A binder for this site on ribonuclease VapC, from Acidobacteriaceae, has to cope with a mixed surface. Aromatic and aliphatic side chains lie between a run of basic residues and a cluster of acidic ones, mostly on helices. The problem is to cover the nonpolar part while giving the nearby charges acceptable neighbors.

Target sequence: MEDKAGEVLKILLDTDVISQFTKDVPHPGVHAWLRGAINEDLYLSAISVEEIREGIEMMDTGRKKRRLDQWLTDEVLIDYRARILPVGVEIADLCGRILAAEEKEGRHPDVSDAYIAATARVHGMWLATLNRKHFERLGVELVEF

Starting minibinder, 63 residues: MSERLRELIRENPEIYRQFFGDESPEEFRYNPFGSIGFLLLALPEGSDEEYEELRRAFREQRR

Predicted structure:
Amino acid sequence: MEDKAGEVLKILLDTDVISQFTKDVPHPGVHAWLRGAINEDLYLSAISVEEIREGIEMMDTGRKKRRLDQWLTDEVLIDYRARILPVGVEIADLCGRILAAEEKEGRHPDVSDAYIAATARVHGMWLATLNRKHFERLGVELVEF
Amino acid sequence: MSERLRELIRENPEIYRQFFGDESPEEFRYNPFGSIGFLLLALPEGSDEEYEELRRAFREQRR
């Protein structure tokens, strides 16, 4: 995907998009979009790693939990090691500005969503998410499925 | 590609198409999201050993 200047558009994947691949009935629009994407243009937030790990740890012991644990450890964290974006000072500072602006208007966005939005904004990335309403006011460009 | 992986793909063409579209099984673009999605749906009852063999076979196809 390219912007109007011909530069390659980089995409941050929200946790809900990543988790579609682990569902029994995944969202077909997410699958079609991802088949057309170039893997090297896809980025993850460290926040999504936390959310995925938490979800795996909440699962009952069993075959699927072991497979998802192995998938996160041995595939995602390995393949994306250079494309998992950390939360540094610049992202944290912007996240605080986002949260304060929303709270002054009487809204209370999820802190993790604010961090994900801040990550996309600091890196000039578009965000792929199925929770568009959670991000529409946070100043991030959103991928159309 | 391993014979076990070929057989699994051949037996689950609709699941394969869901994650890899019309890409040839010999030339598909590996990514960790497609591989986990396919294996979870195509091999829900497989042993850990069978699963690991097929997971590694998928991963080796990315080259």
């Amino acid at each position: 995907m390219e912007d109007k200047a011909g530069e390659v558009l980089k995409i941050l994947l929200d946790t809900d998009v990543i988790s579609q691949f682990t569902k029994d009935v995944p969202h077909p629009g997410v699958h079609a979009w991802l088949r057309g994407a170039i893997n090297e243009d896809l980025y993850l937030s460290a926040i999504s790693v936390e959310e995925i790990r938490e979800g795996i740890e909440m699962m009952d012991t069993g075959r699927k939990k072991r497979r998802l644990d192995q998938w996160l450890t041995d595939e995602v964290l390995i393949d994306y090691r250079a494309r998992i974006l950390p939360v540094g000072v610049e992202i944290a500072d912007l996240c605080g500005r986002i949260l304060a602006a929303e709270e002054k208007e009487g809204r209370h966005p999820d802190v993790s969503d604010a961090y994900i939005a801040a990550t996309a904004r600091v890196h000039g990335m578009w965000l792929a998410t199925l929770n568009r309403k959670h991000f529409e006011r946070l100043g991030v460009e959103l991928v159309e499925f | 590609m391993s014979e076990r992986l070929r057989e699994l793909i051949r037996e689950n063409p609709e699941i394969y198409r869901q994650f890899f579209g019309d890409e040839s099984p010999e030339e598909f673009r590996y990514n960790p999201f497609g591989s986990i999605g396919f294996l979870l749906l195509a091999l829900p009852e497989g042993s850990d050993e069978e699963y690991e063999e097929l997971r590694r076979a998928f991963r080796e196809q990315r080259r």

Every structure and every verdict on binding here is a computed prediction, with nothing measured. Each mutant is built on the best design so far, the reference, and compared with it. Residues belong to the binder unless I label them as the target's.

With G46Q/E52H, the modelled interface deteriorates sharply. The backbone of loop residue G46 hydrogen bonds to target R63 and R67, whereas glutamine keeps only the bond to R67. H52, in helix 4, preserves the hydrogen bond to target Q70 and adds some packing. Lost loop flexibility or the removal of an acid near a basic surface could be responsible.

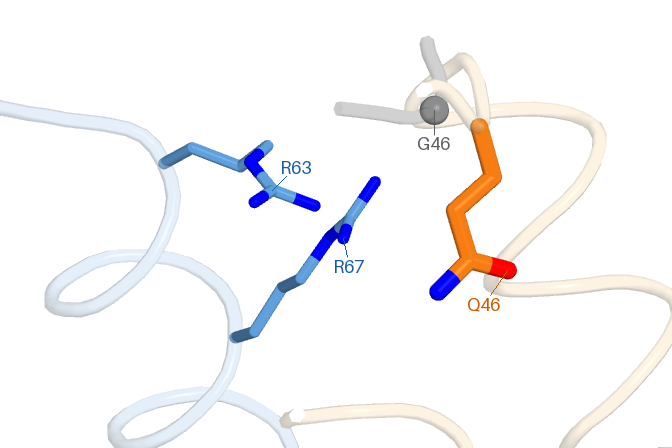
G46Q beside target R63 and R67, with the old side chain gray, the new one orange and target residues blue. The close-ups each come from a single predicted structure, whose polar contacts are dashed; the text counts only contacts that most of the models share.

Q18D/G21R/I36V is strongly disfavored by the calculation. It yields no reliable binding geometry, so only the old contacts can be read. Q18 in helix 2 rests on target H31 and bonds through its backbone to target R35, which G21 just grazes. I36 in helix 3 lies against target L68 and W71. Valine may cover these less well, and the added arginine may repel target R35.

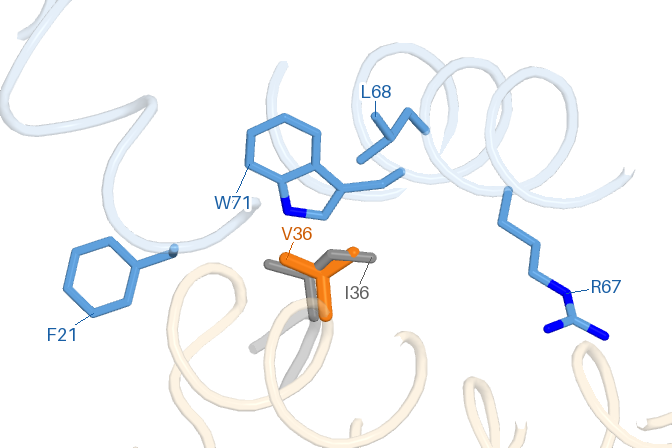
I36V with target F21, R67, L68 and W71.

For Q18E/N31Y/E52L/R59Q, the modelled interface deteriorates heavily. Y31 gains packing on target R35, L52 trades a hydrogen bond to target Q70 for packing, and E18 is left with a backbone bond to target H31. The clearest loss is in helix 4, where R59 lies against target E75 and pairs with target D79. Neutral glutamine hardly reaches either, which plausibly contributes.

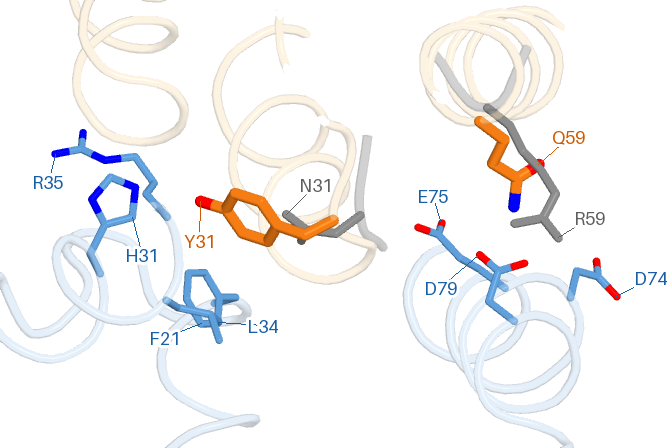
R59Q and N31Y with target F21, H31, L34, R35, D74, E75 and D79.

N31S/P32W/I36E/S47D is disfavored by the calculation. Tryptophan at 32 reaches target L44, W71, V76 and Y80, while positions 31 and 47 stay peripheral. E36, however, puts a carboxylate against target aromatics and near target E75, and R55 loses its salt bridge to that glutamate. A charge in this greasy spot probably costs more than the new ring offers.

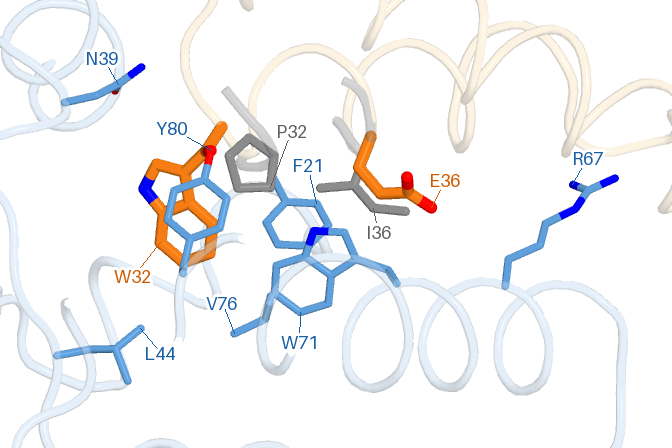
P32W and I36E with target F21, N39, L44, R67, W71, V76 and Y80.

The modelled interface deteriorates with P32V/F33Y/P44Q/G46D, and the binder shifts position. F33 of helix 3 normally nests among target L13, I18, F21, L34, W71 and Y80. Tyrosine instead meets target V17, H31 and L34, hydrogen bonding to the histidine, which suggests that a hydroxyl suits the original pocket poorly. V32 finds target L42 and Y80, D46 pairs with target R63 and Q44 makes no lasting contact, while I36 leaves target L68 and W71.

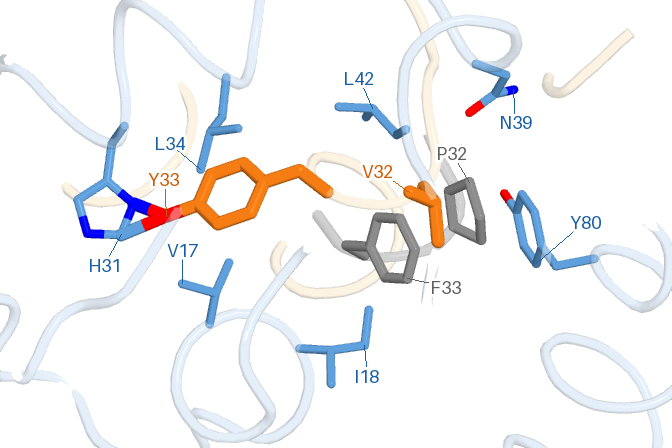
F33Y and P32V, with the old binder laid onto the new pose, near target V17, I18, H31, L34, N39, L42 and Y80.

With I15V/E45D/A57G, the modelled interface improves, and this mutant becomes the reference. The contacts do not explain why. Positions 15 and 57, in helices 2 and 4, have no consistent contact with the target before or after. In the loop, the shorter D45 only brushes target R63, where glutamate made a salt bridge.

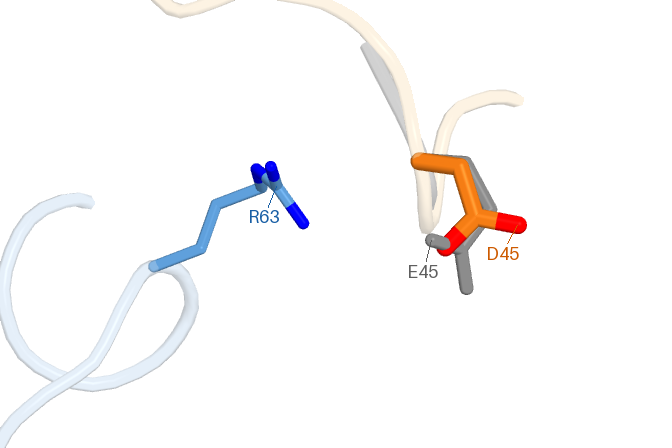
E45D beside target R63.

D48F/Y51F/R59P is heavily disfavored by the calculation, which cannot place the binder with confidence. All three positions are in helix 4. The substitutions remove the carboxylate that pairs with target R66, the hydroxyl from a ring lying on target R67, and the arginine that pairs with target D79. The missing charges are reasonable suspects, and proline may also distort the helix.

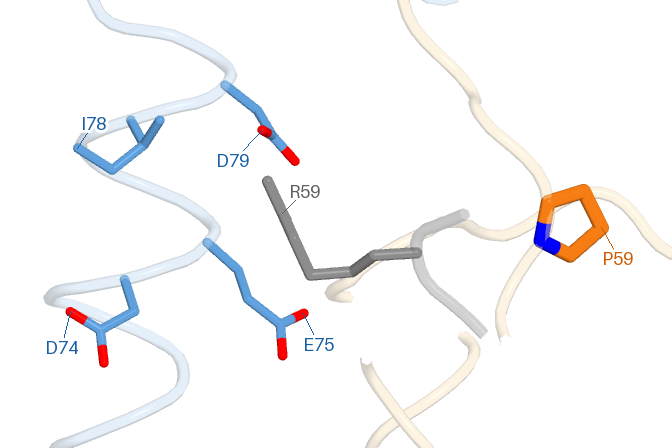
R59P, with the mutant laid onto the earlier design's pose, near target D74, E75, I78 and D79.

P32N/E52R makes the modelled interface deteriorate severely, leaving no dependable docked arrangement. In the reference, P32 sits against target Y80 and its backbone hydrogen bonds to target W71, while E52 bonds to target Q70. Asparagine gives up a rigid, nonpolar ring at the start of helix 3, and arginine reverses a charge. Either could matter.

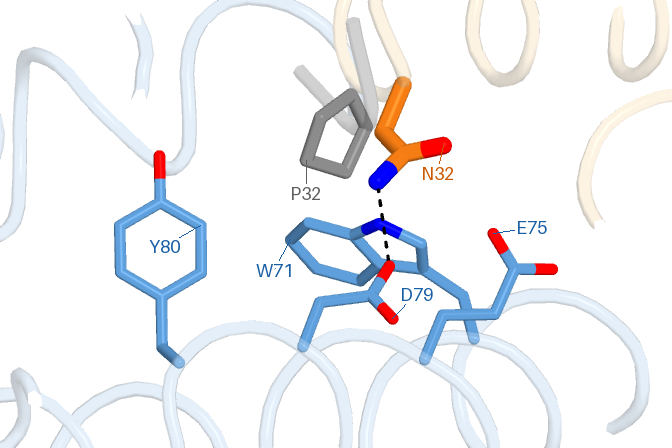
P32N with target W71, E75, D79 and Y80.

Y30F/I36P/L43N is also strongly disfavored by the calculation, and its placement is too uncertain to read. Loop residue Y30 had hydrogen bonded to target E75 and N39, and the L43 backbone to target R67. I36 had been wedged against target F21 and W71. Proline there seems the likeliest problem, since it removes a helical backbone NH along with much of the packing surface.

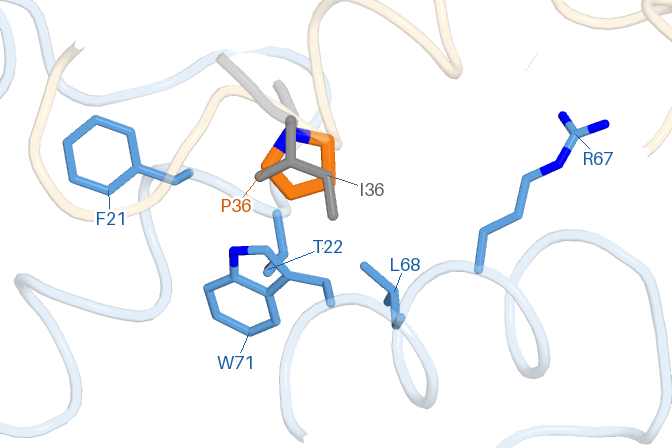
I36P with target F21, T22, R67, L68 and W71.

F28S/G34L/L41Q/Y51F is favored by the calculation and is carried forward as the reference. Glycine at 34 offered the target nothing, whereas leucine extends from helix 3 onto target F21, L34 and R35. Q41 adds hydrogen bonds to the backbone of target K23 and D24. F51 lies on target R67 as tyrosine did, and position 28 stays out of contact. The added nonpolar coverage and polar bonds could both help.

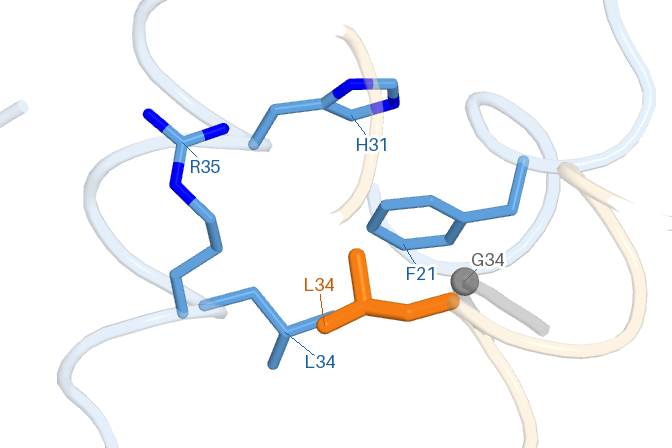
G34L with target F21, H31, L34 and R35.

The modelled interface deteriorates markedly with F19Y/F20M/L34S/R55L. In helix 2, Y19 gains hydrogen bonds to the backbone of target K23 and D24, and the M20 backbone bonds to target H31. Against that, serine at 34 scarcely reaches the patch that leucine covered, and L55 keeps its packing on target W71 and E75 but cannot form a salt bridge. These losses apparently outweigh the new bonds.

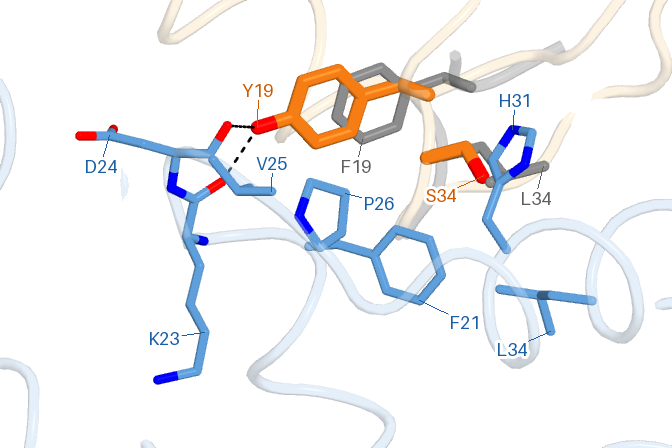
F19Y and L34S with target F21, K23, D24, V25, P26, H31 and L34.

F19Y/R29K/S35G is disfavored by the calculation. This time Y19 makes no hydrogen bonds, and it retains target F21 and H31 but loses P26. Loop residue R29 had bonded to the backbone of target R35 and A37, and lysine does not stand in for it, perhaps because it lacks the broad guanidinium donor group. G35 gives up only a glancing contact with target E75, though it may loosen helix 3.

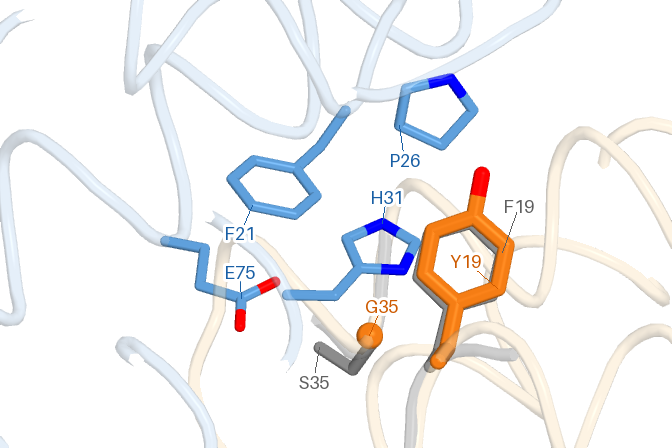
F19Y and S35G with target F21, P26, H31 and E75.

R29L/R55E brings a large deterioration in the modelled interface. Leucine cannot donate the side-chain hydrogen bonds of R29 and disengages from the target. At 55, the salt bridge to target E75 gives way to two carboxylates side by side. R59 picks up a bridge to that glutamate, but seemingly cannot compensate for the repulsion and lost bonds.

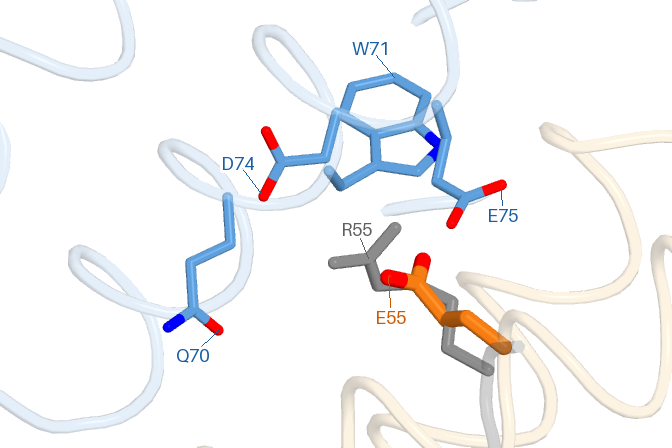
R55E with target Q70, W71, D74 and E75.

The calculation strongly disfavors F33L/S47Y. Leucine at 33 still touches target F21, L34 and W71, but no longer reaches target L13, I18 or Y80. Position 47 just skims target R67 as either serine or tyrosine. An underfilled pocket is therefore the natural inference: leucine is hydrophobic, but lacks the reach and flat face of a phenyl ring.

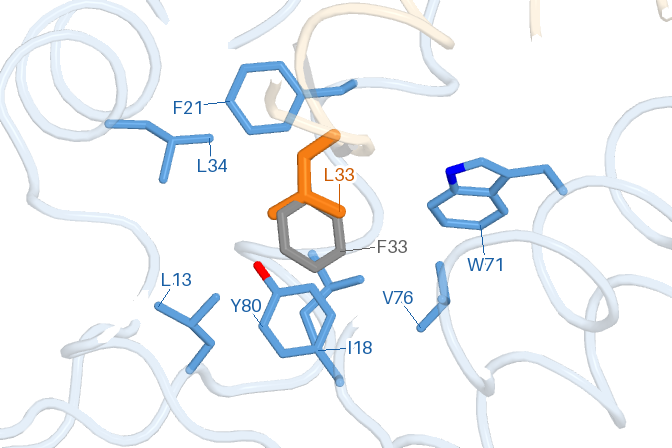
F33L with target L13, I18, F21, L34, W71, V76 and Y80.

With N31P/L43Q/F51V, the modelled interface deteriorates steeply. P31 largely withdraws from target L34, Q43 loses the backbone hydrogen bond to target R67, and V51 still meets that arginine with a smaller side chain. F19 also comes off target H31, and Q18 and R29 lose their bonds to target R35. Such scattered losses suggest that altered loops disturb the seating of neighboring segments.

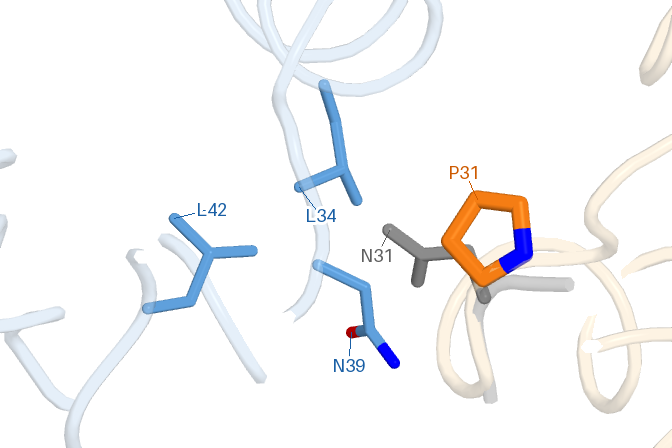
N31P with target L34, N39 and L42.

N31S/D45G/E52D is disfavored by the calculation. The loop around G45 gains backbone hydrogen bonds to target R63 and R67, but L40 loses its packing on the latter. The shorter S31 and D52 pull back from target L34 and Q70, respectively. The thinner side-chain contact may account for the result, despite the extra backbone bonds.

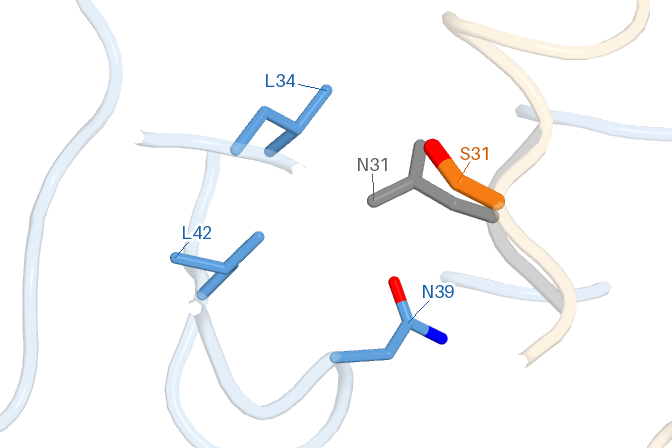
N31S with target L34, N39 and L42.

The modelled interface deteriorates greatly with R29D/D48N/E52R. Aspartate at 29 loses the bonds to the target backbone. N48 still touches target R66 but, being neutral, forfeits the salt bridges to target R66 and R67. R52 hydrogen bonds to target Q70 and removes an acid from beside target D74, which looks sensible locally but appears insufficient to offset the other changes.

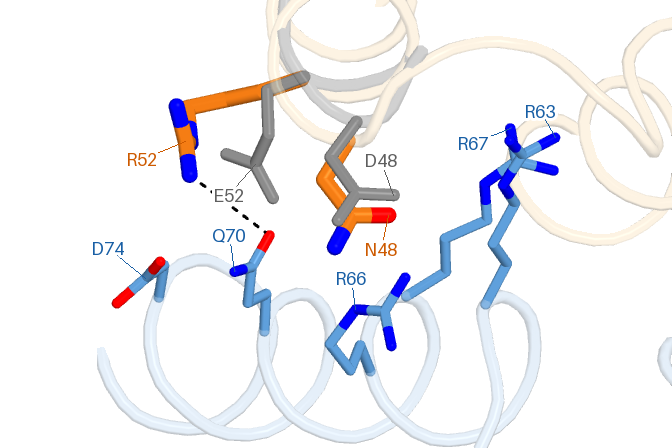
D48N and E52R with target R63, R66, R67, Q70 and D74.

Y30F/S35T is favored by the calculation and becomes the reference. F30 gives up the tyrosine's hydrogen bonds to target E75 and D79, and neither new side chain has a persistent contact, so the direct contacts offer no explanation. The benefit may be indirect: F33 gains target V76 while losing target L34, binder L34 gains target H31, and R62 pairs with target E75. Y30F also appeared in a disfavored mutant, so its own effect remains unresolved.

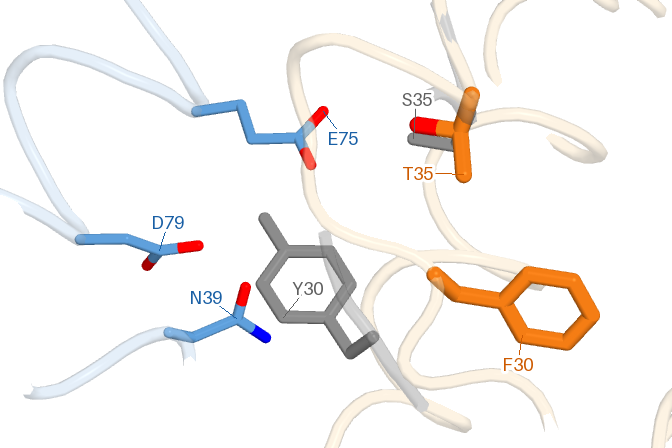
Y30F and S35T with target N39, E75 and D79.

That mutant is the best design overall, combining I15V/E45D/A57G, F28S/G34L/L41Q/Y51F and Y30F/S35T. Its modelled interface is confidently placed and greatly improved over the start.

Final sequence: MSERLRELIRENPEVYRQFFGDESPEESRFNPFLTIGFLLQALPDGSDEEFEELRRGFREQRR

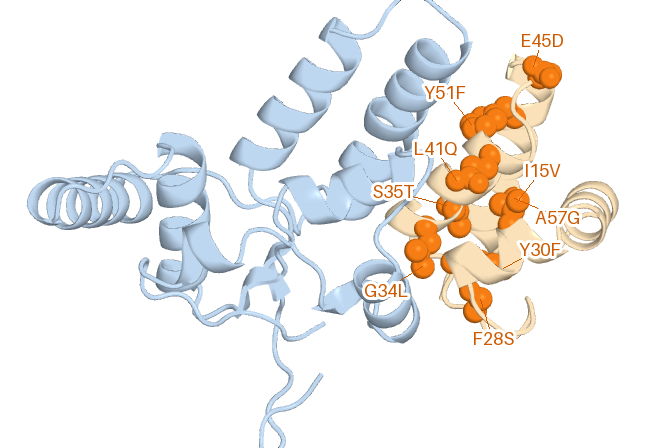
The whole final complex, with the target pale blue, the binder pale orange and side chains that differ from the start as orange spheres.

No substitution was tested alone, so preferences at individual positions are inferences. The predictions favor a nonpolar face on helix 3, centered on phenylalanine at 33 against target L13, I18, L44, W71, V76 and Y80. Around it, they favor proline at 32, leucine at 34 over target H31, L34 and R35, and isoleucine at 36 against target F21, L68 and W71. F19 and L40 extend this coverage to target H31 and L68, respectively.

At the edges, the favored designs match the target's charges. D45 and D48 face target R63, R66 and R67, with a phenyl ring at 51 lying along R67 and the loop from 43 to 46 supplying backbone hydrogen bonds. Arginines at 55, 59 and 62 face target E75 and D79, and another at 29 bonds to the target backbone. Glutamate stays at 52, since every mutant replacing it is disfavored.

The predictions argue against shrinking the side chains at 33, 34 or 36, putting a hydroxyl or charge into the nonpolar center, adding proline within a helix, and neutralizing or reversing the charges at 29, 48, 55 and 59. Extra hydrogen bonds elsewhere do not appear to repay those losses.